Mutations in a nanobody designed against a DUF3293 domain-containing protein

A small alanine on a helix of the target sat at the heart of the modelled binding site, with the binder's large hydrophobic side chains gathered around it. The target was a DUF3293 domain-containing protein from Roseobacteraceae, possibly a single domain of it, and the binder was a nanobody (VHH). All structures and effects reported here came from comparing computer predictions, and none was measured.

Target sequence: MDPSDVSSEKVAAYEATHYQVGSGTDAFVMRVGKFSANLNALFERNEKDCAIFITAFNPLGETQGIEANEEAQSRLYEQLCAITEVVIEGVGADPTGAWPPEASYLALGVDQKMAEHLGRSFRQDVVLWAGADAVPRLLFLR

Starting nanobody sequence: DVQLQESGGGLVQAGGSLRLSCAASGSTLSEIVAGWWRQAPGKEREFVARIFLGEDITLADSVKGRFTISIDSAENTLALQMNRLKPEDTAVYYCFAIDFDAYWGQGTQVTVSS

In silico complex, binder last:
């Protein structure tokens, strides 16, 4: 397998991912490049105009043990809660099963520069970010 | 490890001013995220202000135009200048910094009397 083919496959997996926000009757799903009416409603209710969707699981795209992932996720949560008042649990899920579901957070009021910083700090290849148009997009962090 | 120490709180009349300081050791404030939260008795904590990389400032709507956040790089201190204070600004003010982890100060009381 060509390394560039693996990279393209990974990008396609992110674009196919269901970015699930919340639980219960208020839960909703975001997709890369698709307007999210529910995200837009969250922006309006909370008077915010941007959001990051991020996980601390498997930095550098490399599978880690559960304990290490949970520690990193706890550190991420503490940092997000210091940055903004609105942090909601989420899950990144691949409907094809190519990737196991990853516990994640949606945090409102995190601009693109801060989102890139957080993603690099937690060694993520990609984070999902949405501006005021409520259209989530991938931020590639390399 | 990062250590944060707040100072500058106190009692002030409405319309007055206070300047809070947060001295940091173990990290360089101009290279990270730092800011302030506050908590009034019986209420949930409330975001006040943050500064990222010494230049990107975000203020809560309730304090815009009245509060200013800044970093003194030479002293490695975070400051919150609070002007035209109102009784609803009464709270314990906590500084925070995010380096590898999130760190918090112990808080300083601000009381604004009518």
């Amino acid at each position: 397998m060509d390394p560039s083919d693996v990279s393209s496959e990974k990008v396609a997996a992110y674009e196919a991912t269901h970015y699930q926000v919340g639980s219960g009757t208020d839960a909703f799903v975001m997709r890369v490049g698709k307007f999210s009416a529910n995200l837009n409603a969250l922006f309006e209710r909370n008077e915010k105009d941007c959001a990051i969707f991020i996980t601390a699981f498997n930095p550098l795209g490399e599978t880690q043990g559960i304990e290490a992932n949970e520690e990193a996720q706890s550190r991420l949560y503490e940092q997000l809660c210091a940055i903004t008042e609105v942090v909601i649990e989420g899950v990144g899920a691949d409907p094809t099963g190519a990737w196991p579901p990853e516990a994640s957070y949606l945090a409102l009021g995190v601009d693109q520069k801060m989102a890139e910083h957080l993603g690099r700090s937690f060694r993520q290849d990609v984070v999902l970010w949405a501006g005021a148009d409520a259209v989530p997009r991938l931020l590639f962090l390399r | 490890d990062v250590q944060l120490q707040e100072s500058g709180g106190g009692l002030v009349q409405a319309g007055g001013s206070l300047r809070l300081s947060c001295a940091a050791s173990g990290s360089t404030l101009s290279e990270i995220v730092a800011g302030w939260w506050r908590q009034a008795p019986g209420k949930e904590r409330e975001f006040v202000a943050r500064i990222f990389l010494g230049e990107d400032i975000t203020l809560a709507d309730s304090v815009k135009g009245r509060f200013t956040i800044s970093i003194d790089s030479a002293e490695n201190t975070l400051a919150l200048q609070m002007n035209r204070l109102k009784p609803e600004d009464t709270a314990v003010y906590y500084c925070f910094a995010i380096d590898f982890d999130a760190y918090w100060g112990q808080g300083t009381q601000v009381t604004v009397s009518s």

Residues were numbered sequentially along each chain, without an antibody numbering scheme. The alanine, target A82, shared its helix with R75, E78, Q79, C81 and I83, and this stretch faced the binder's framework and CDR3. A second target helix presented K113, M114 and H117 to CDR2, just after a loop carrying G109 and D111. Each mutant was compared with the current lead, initially the starting design.

(1) The mutation was D to I at position 56 in CDR2, where the aspartate had packed against target K113 and formed a salt bridge with it. Against the target, this variant was predicted to perform worse than the current lead, and it was dropped. Isoleucine still lay against K113 but could not pair with its charge, which may have contributed to the decline.

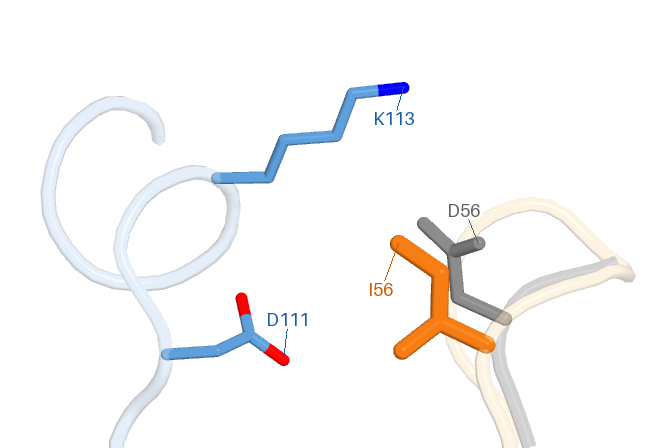
D to I at binder position 56 beside target D111 and K113, with the old side chain in gray, the new one in orange and target residues in blue. The close-ups each come from a single predicted structure, whose polar contacts are dashed; the description keeps to bonds found in a majority of the models.

(2) Here R to L at position 50 in CDR2 was examined. The arginine had packed on target I83 and hydrogen-bonded to the backbone of I83 and G109. Predicted binding was greatly diminished, and the lead was retained. The mutant could not be placed reliably on the target. Leucine has no side-chain donors, so it probably left those backbone carbonyls without a partner.

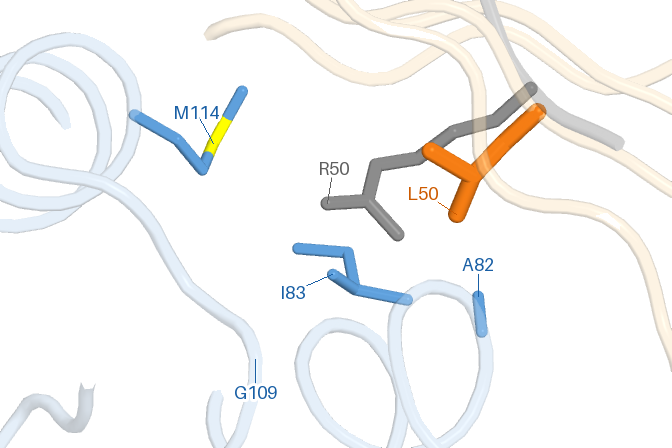
R to L at binder position 50, with target A82, I83, G109 and M114.

(3) The mutation A to M at position 102 in CDR3 replaced a residue that only grazed target E78 and Q79. The computed comparison with the current lead came out far worse, and alanine stayed. No dependable model of the complex emerged. The long methionine side chain may have been difficult to fit so close to the helix.

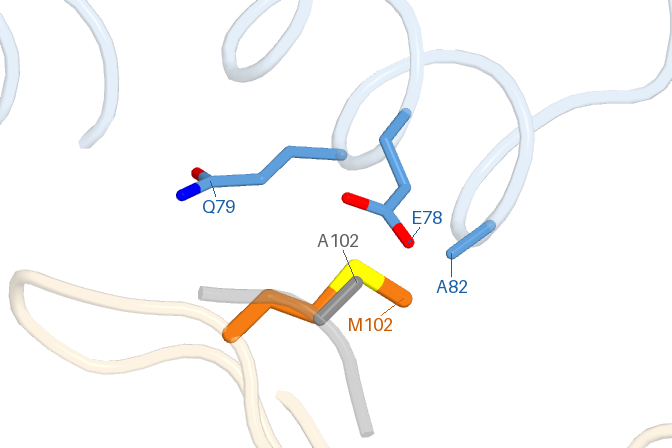
A to M at binder position 102, with target E78, Q79 and A82.

(4) The mutation R to Q at position 50 replaced the arginine that bonded to the backbone of target I83 and G109. This variant was predicted to perform far worse than the current lead and was discarded. Its position on the target was uncertain. Glutamine can donate hydrogen bonds but, like leucine, is shorter than arginine and uncharged, suggesting that the site needed reach and positive charge.

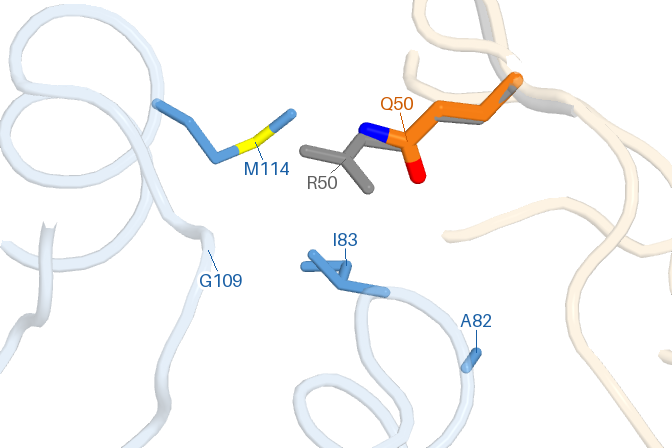
R to Q at binder position 50, laid onto the earlier design's pose, with target A82, I83, G109 and M114.

(5) Here F to N at position 52 in CDR2 was examined. The phenylalanine had rested on target K113, M114 and H117. Modelled binding fell sharply, so the lead was unchanged. The prediction did not settle on a trustworthy complex. A small polar amide was probably a poor cover for the methionine and the hydrocarbon stem of the lysine.

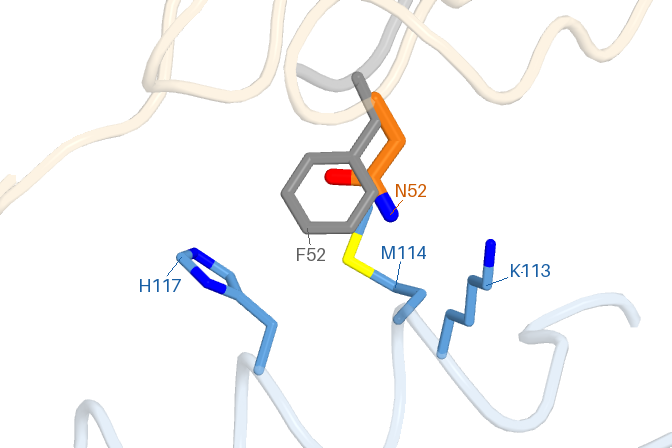
F to N at binder position 52, with target K113, M114 and H117.

(6) The mutation F to V at position 52 replaced the same ring over target K113, M114 and H117. The computed result was about equal to that of the current lead, which was kept. Valine only brushed M114. Elsewhere, binder R50 gained a salt bridge with target D111, and binder D61 was no longer near the like charge of target E47. Packing was lost between binder F47 and target E85, and between R50 and target I83. Better electrostatics may have offset the reduced packing.

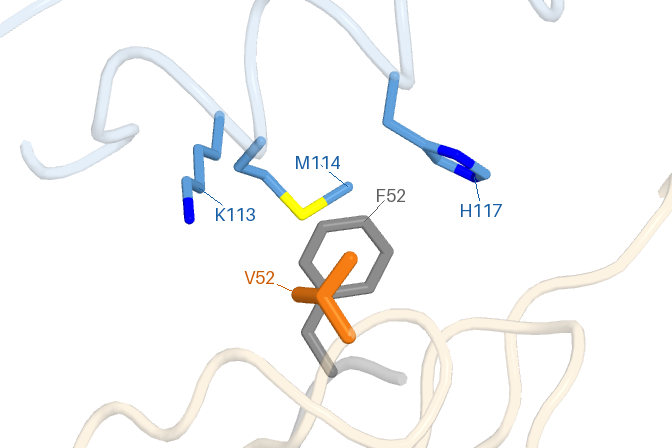
F to V at binder position 52, with target K113, M114 and H117.

(7) The mutation F to Y at position 52 added a hydroxyl to the ring that contacted target K113, M114 and H117. This variant was predicted to perform worse than the current lead and was set aside. Tyrosine packed on M114 and H117 and hydrogen-bonded to H117, but lost K113, while binder R45 gained packing on target C81. The new bond evidently did not compensate, perhaps because this patch preferred a wholly nonpolar partner.

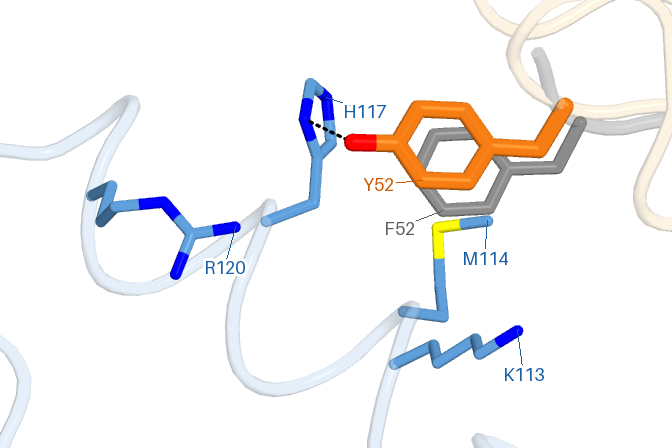
F to Y at binder position 52, with target K113, M114, H117 and R120.

(8) Here F to N at position 96 in CDR3 was examined. The phenylalanine had packed on target A82. Expected binding was much weaker, and the mutation was not kept. The mutant had no well-defined placement. Because alanine protrudes so little, the binder must supply the bulk for close packing, and asparagine was probably too small.

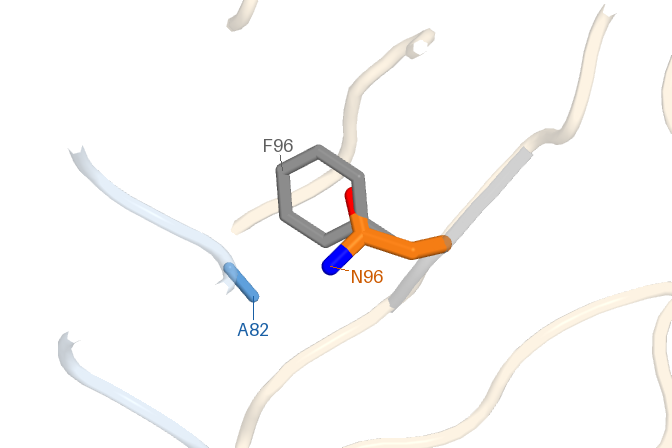
F to N at binder position 96, laid onto the earlier design's pose, with target A82.

(9) The mutation I to M at position 98 in CDR3 altered a residue nestled against target Q79, A82 and I83. In the computed comparison it fell far below the current lead, which remained in place. The complex could not be modelled with confidence. Both side chains are hydrophobic, so the compact, branched shape of isoleucine was probably what mattered.

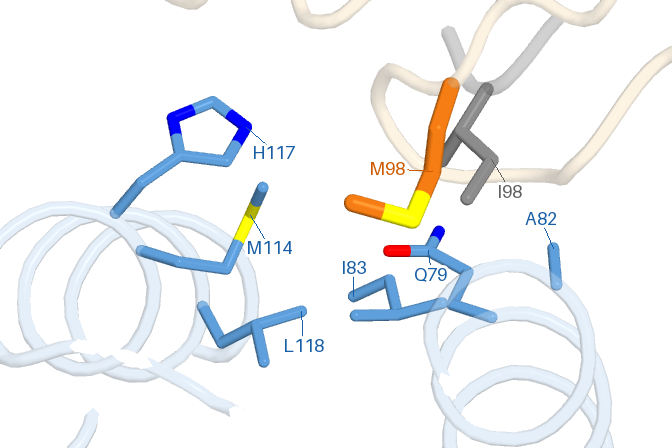
I to M at binder position 98, with target Q79, A82, I83, M114, H117 and L118.

(10) The mutation was F to Y at position 100 in CDR3, where phenylalanine had packed on target R75 and its backbone had hydrogen-bonded to R75 and Q79. This variant was predicted to perform better than the current lead and became the new lead. Tyrosine made the same contacts, so they did not explain the gain. A more polar ring may simply have suited the neighbouring arginine.

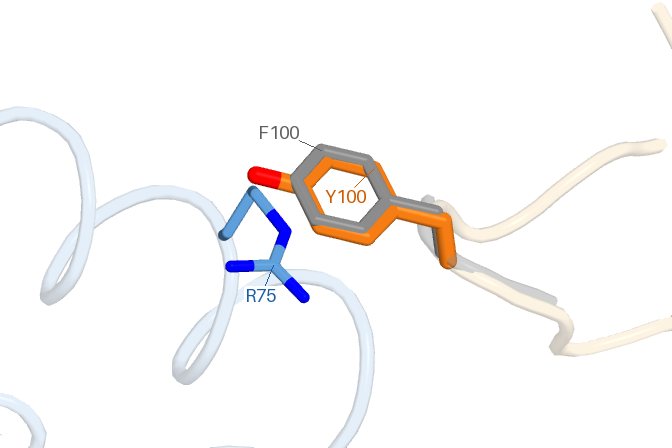
F to Y at binder position 100, with target R75.

(11) Here F to L at position 96 was examined in the lead carrying Y100, replacing the ring on target A82. Predicted binding was greatly reduced, and F96 was retained. No reliable binding arrangement was found. Together with the asparagine mutant, this suggested that hydrophobicity alone was insufficient and that the ring's size or flat shape was needed.

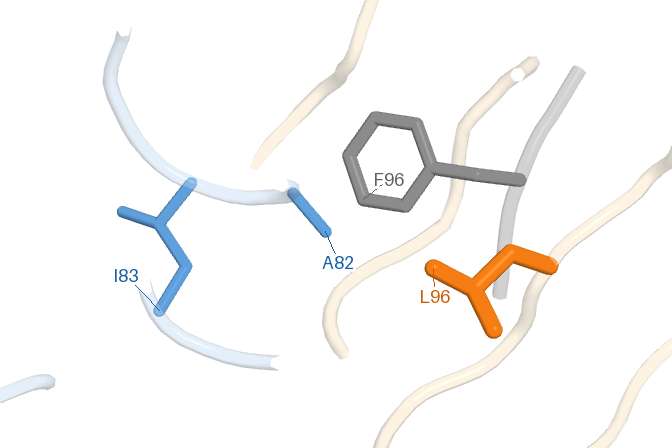
F to L at binder position 96, with target A82 and I83.

(12) The mutation D to H at position 56 replaced an aspartate that, in the current lead, made only marginal contact with target K113. The computed result was far worse, and aspartate stayed. Histidine packed on K113, so the contacts did not account for the drop. Both substitutions here removed a negative charge near the lysine, a possible but unproven common cause.

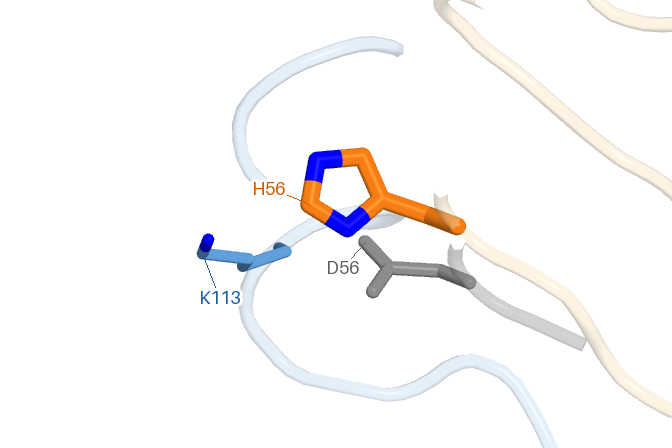
D to H at binder position 56, with target K113.

(13) The mutation I to M at position 98 was repeated, now alongside Y100, at the residue lying against target Q79, A82 and I83. This variant was predicted to perform far worse than the current lead and was discarded. Its placement was again uncertain, supporting the inference that this position was sensitive to shape.

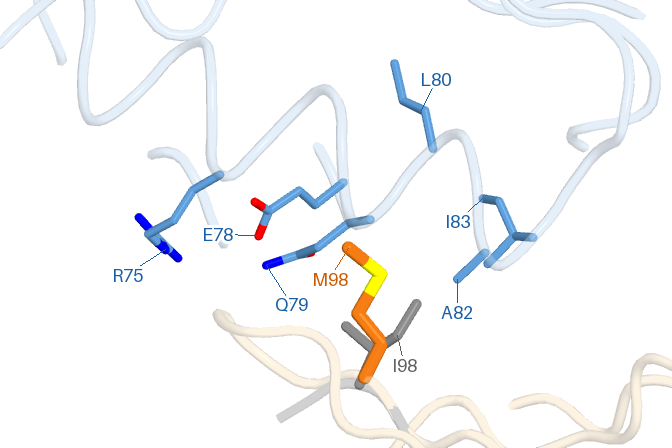
I to M at binder position 98, laid onto the earlier design's pose, with target R75, E78, Q79, L80, A82 and I83.

(14) Here A to V at position 102 was examined. In the current lead, the alanine only skimmed target E78. Predicted binding was enhanced, and V102 was carried forward with Y100. Valine packed on target E78, Q79 and A82, while binder I98 lost its packing on A82. A short branched side chain apparently filled a shallow space that had not suited the longer methionine.

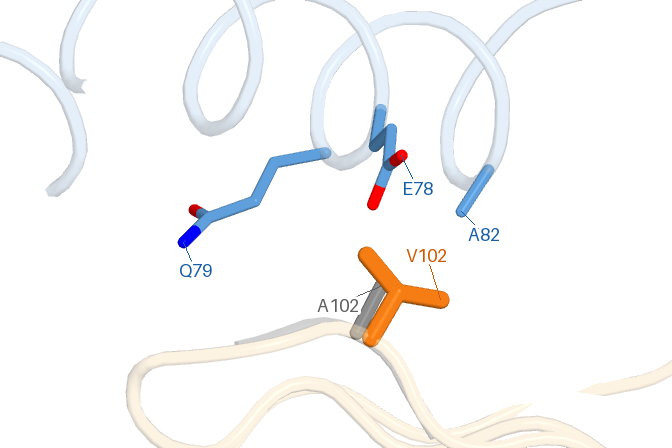
A to V at binder position 102, with target E78, Q79 and A82.

(15) The mutation F to L at position 52 replaced the ring lying on target K113, M114 and H117. The computed comparison favoured this mutant over the current lead, and it was adopted. Leucine kept all of that packing. Binder F47 also gained packing on target I83, and binder R50 formed a salt bridge with target D111. That bridge had also appeared with valine, so a smaller nonpolar residue may have let it form, with leucine still long enough to cover the helix.

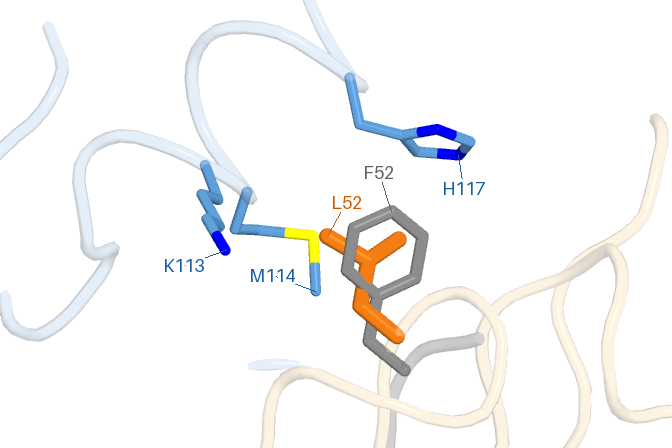
F to L at binder position 52, with target K113, M114 and H117.

The best design combined L52, Y100 and V102. It was predicted to bind far better than the starting design, and its interface was modelled with confidence.

Final nanobody sequence: DVQLQESGGGLVQAGGSLRLSCAASGSTLSEIVAGWWRQAPGKEREFVARILLGEDITLADSVKGRFTISIDSAENTLALQMNRLKPEDTAVYYCFAIDYDVYWGQGTQVTVSS

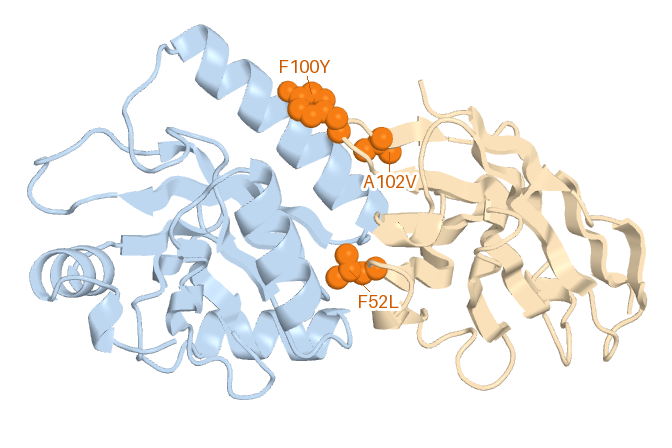
The whole final complex, with the target in pale blue, the binder in pale orange and side chains that differ from the start as orange spheres.

Overall, the predictions favoured close hydrophobic packing around target A82, with phenylalanine at binder position 96, isoleucine at 98 and a compact valine at 102. Framework W37 and W104 also packed on A82, and W37, R45 and F47 hydrogen-bonded to this stretch of the target, although none was mutated. Tyrosine was preferred at 100, against target R75. In CDR2, the models favoured arginine at 50 for the backbone of target I83 and G109 and the charge of D111, and a medium-sized nonpolar leucine at 52 over K113, M114 and H117. Aspartate remained the best option tested at 56, despite lying near the like charge of D111 in the final model. The predictions argued against replacing R50 or D56 with uncharged residues, placing polar groups at 52, shrinking F96, and introducing methionine at 98 or 102.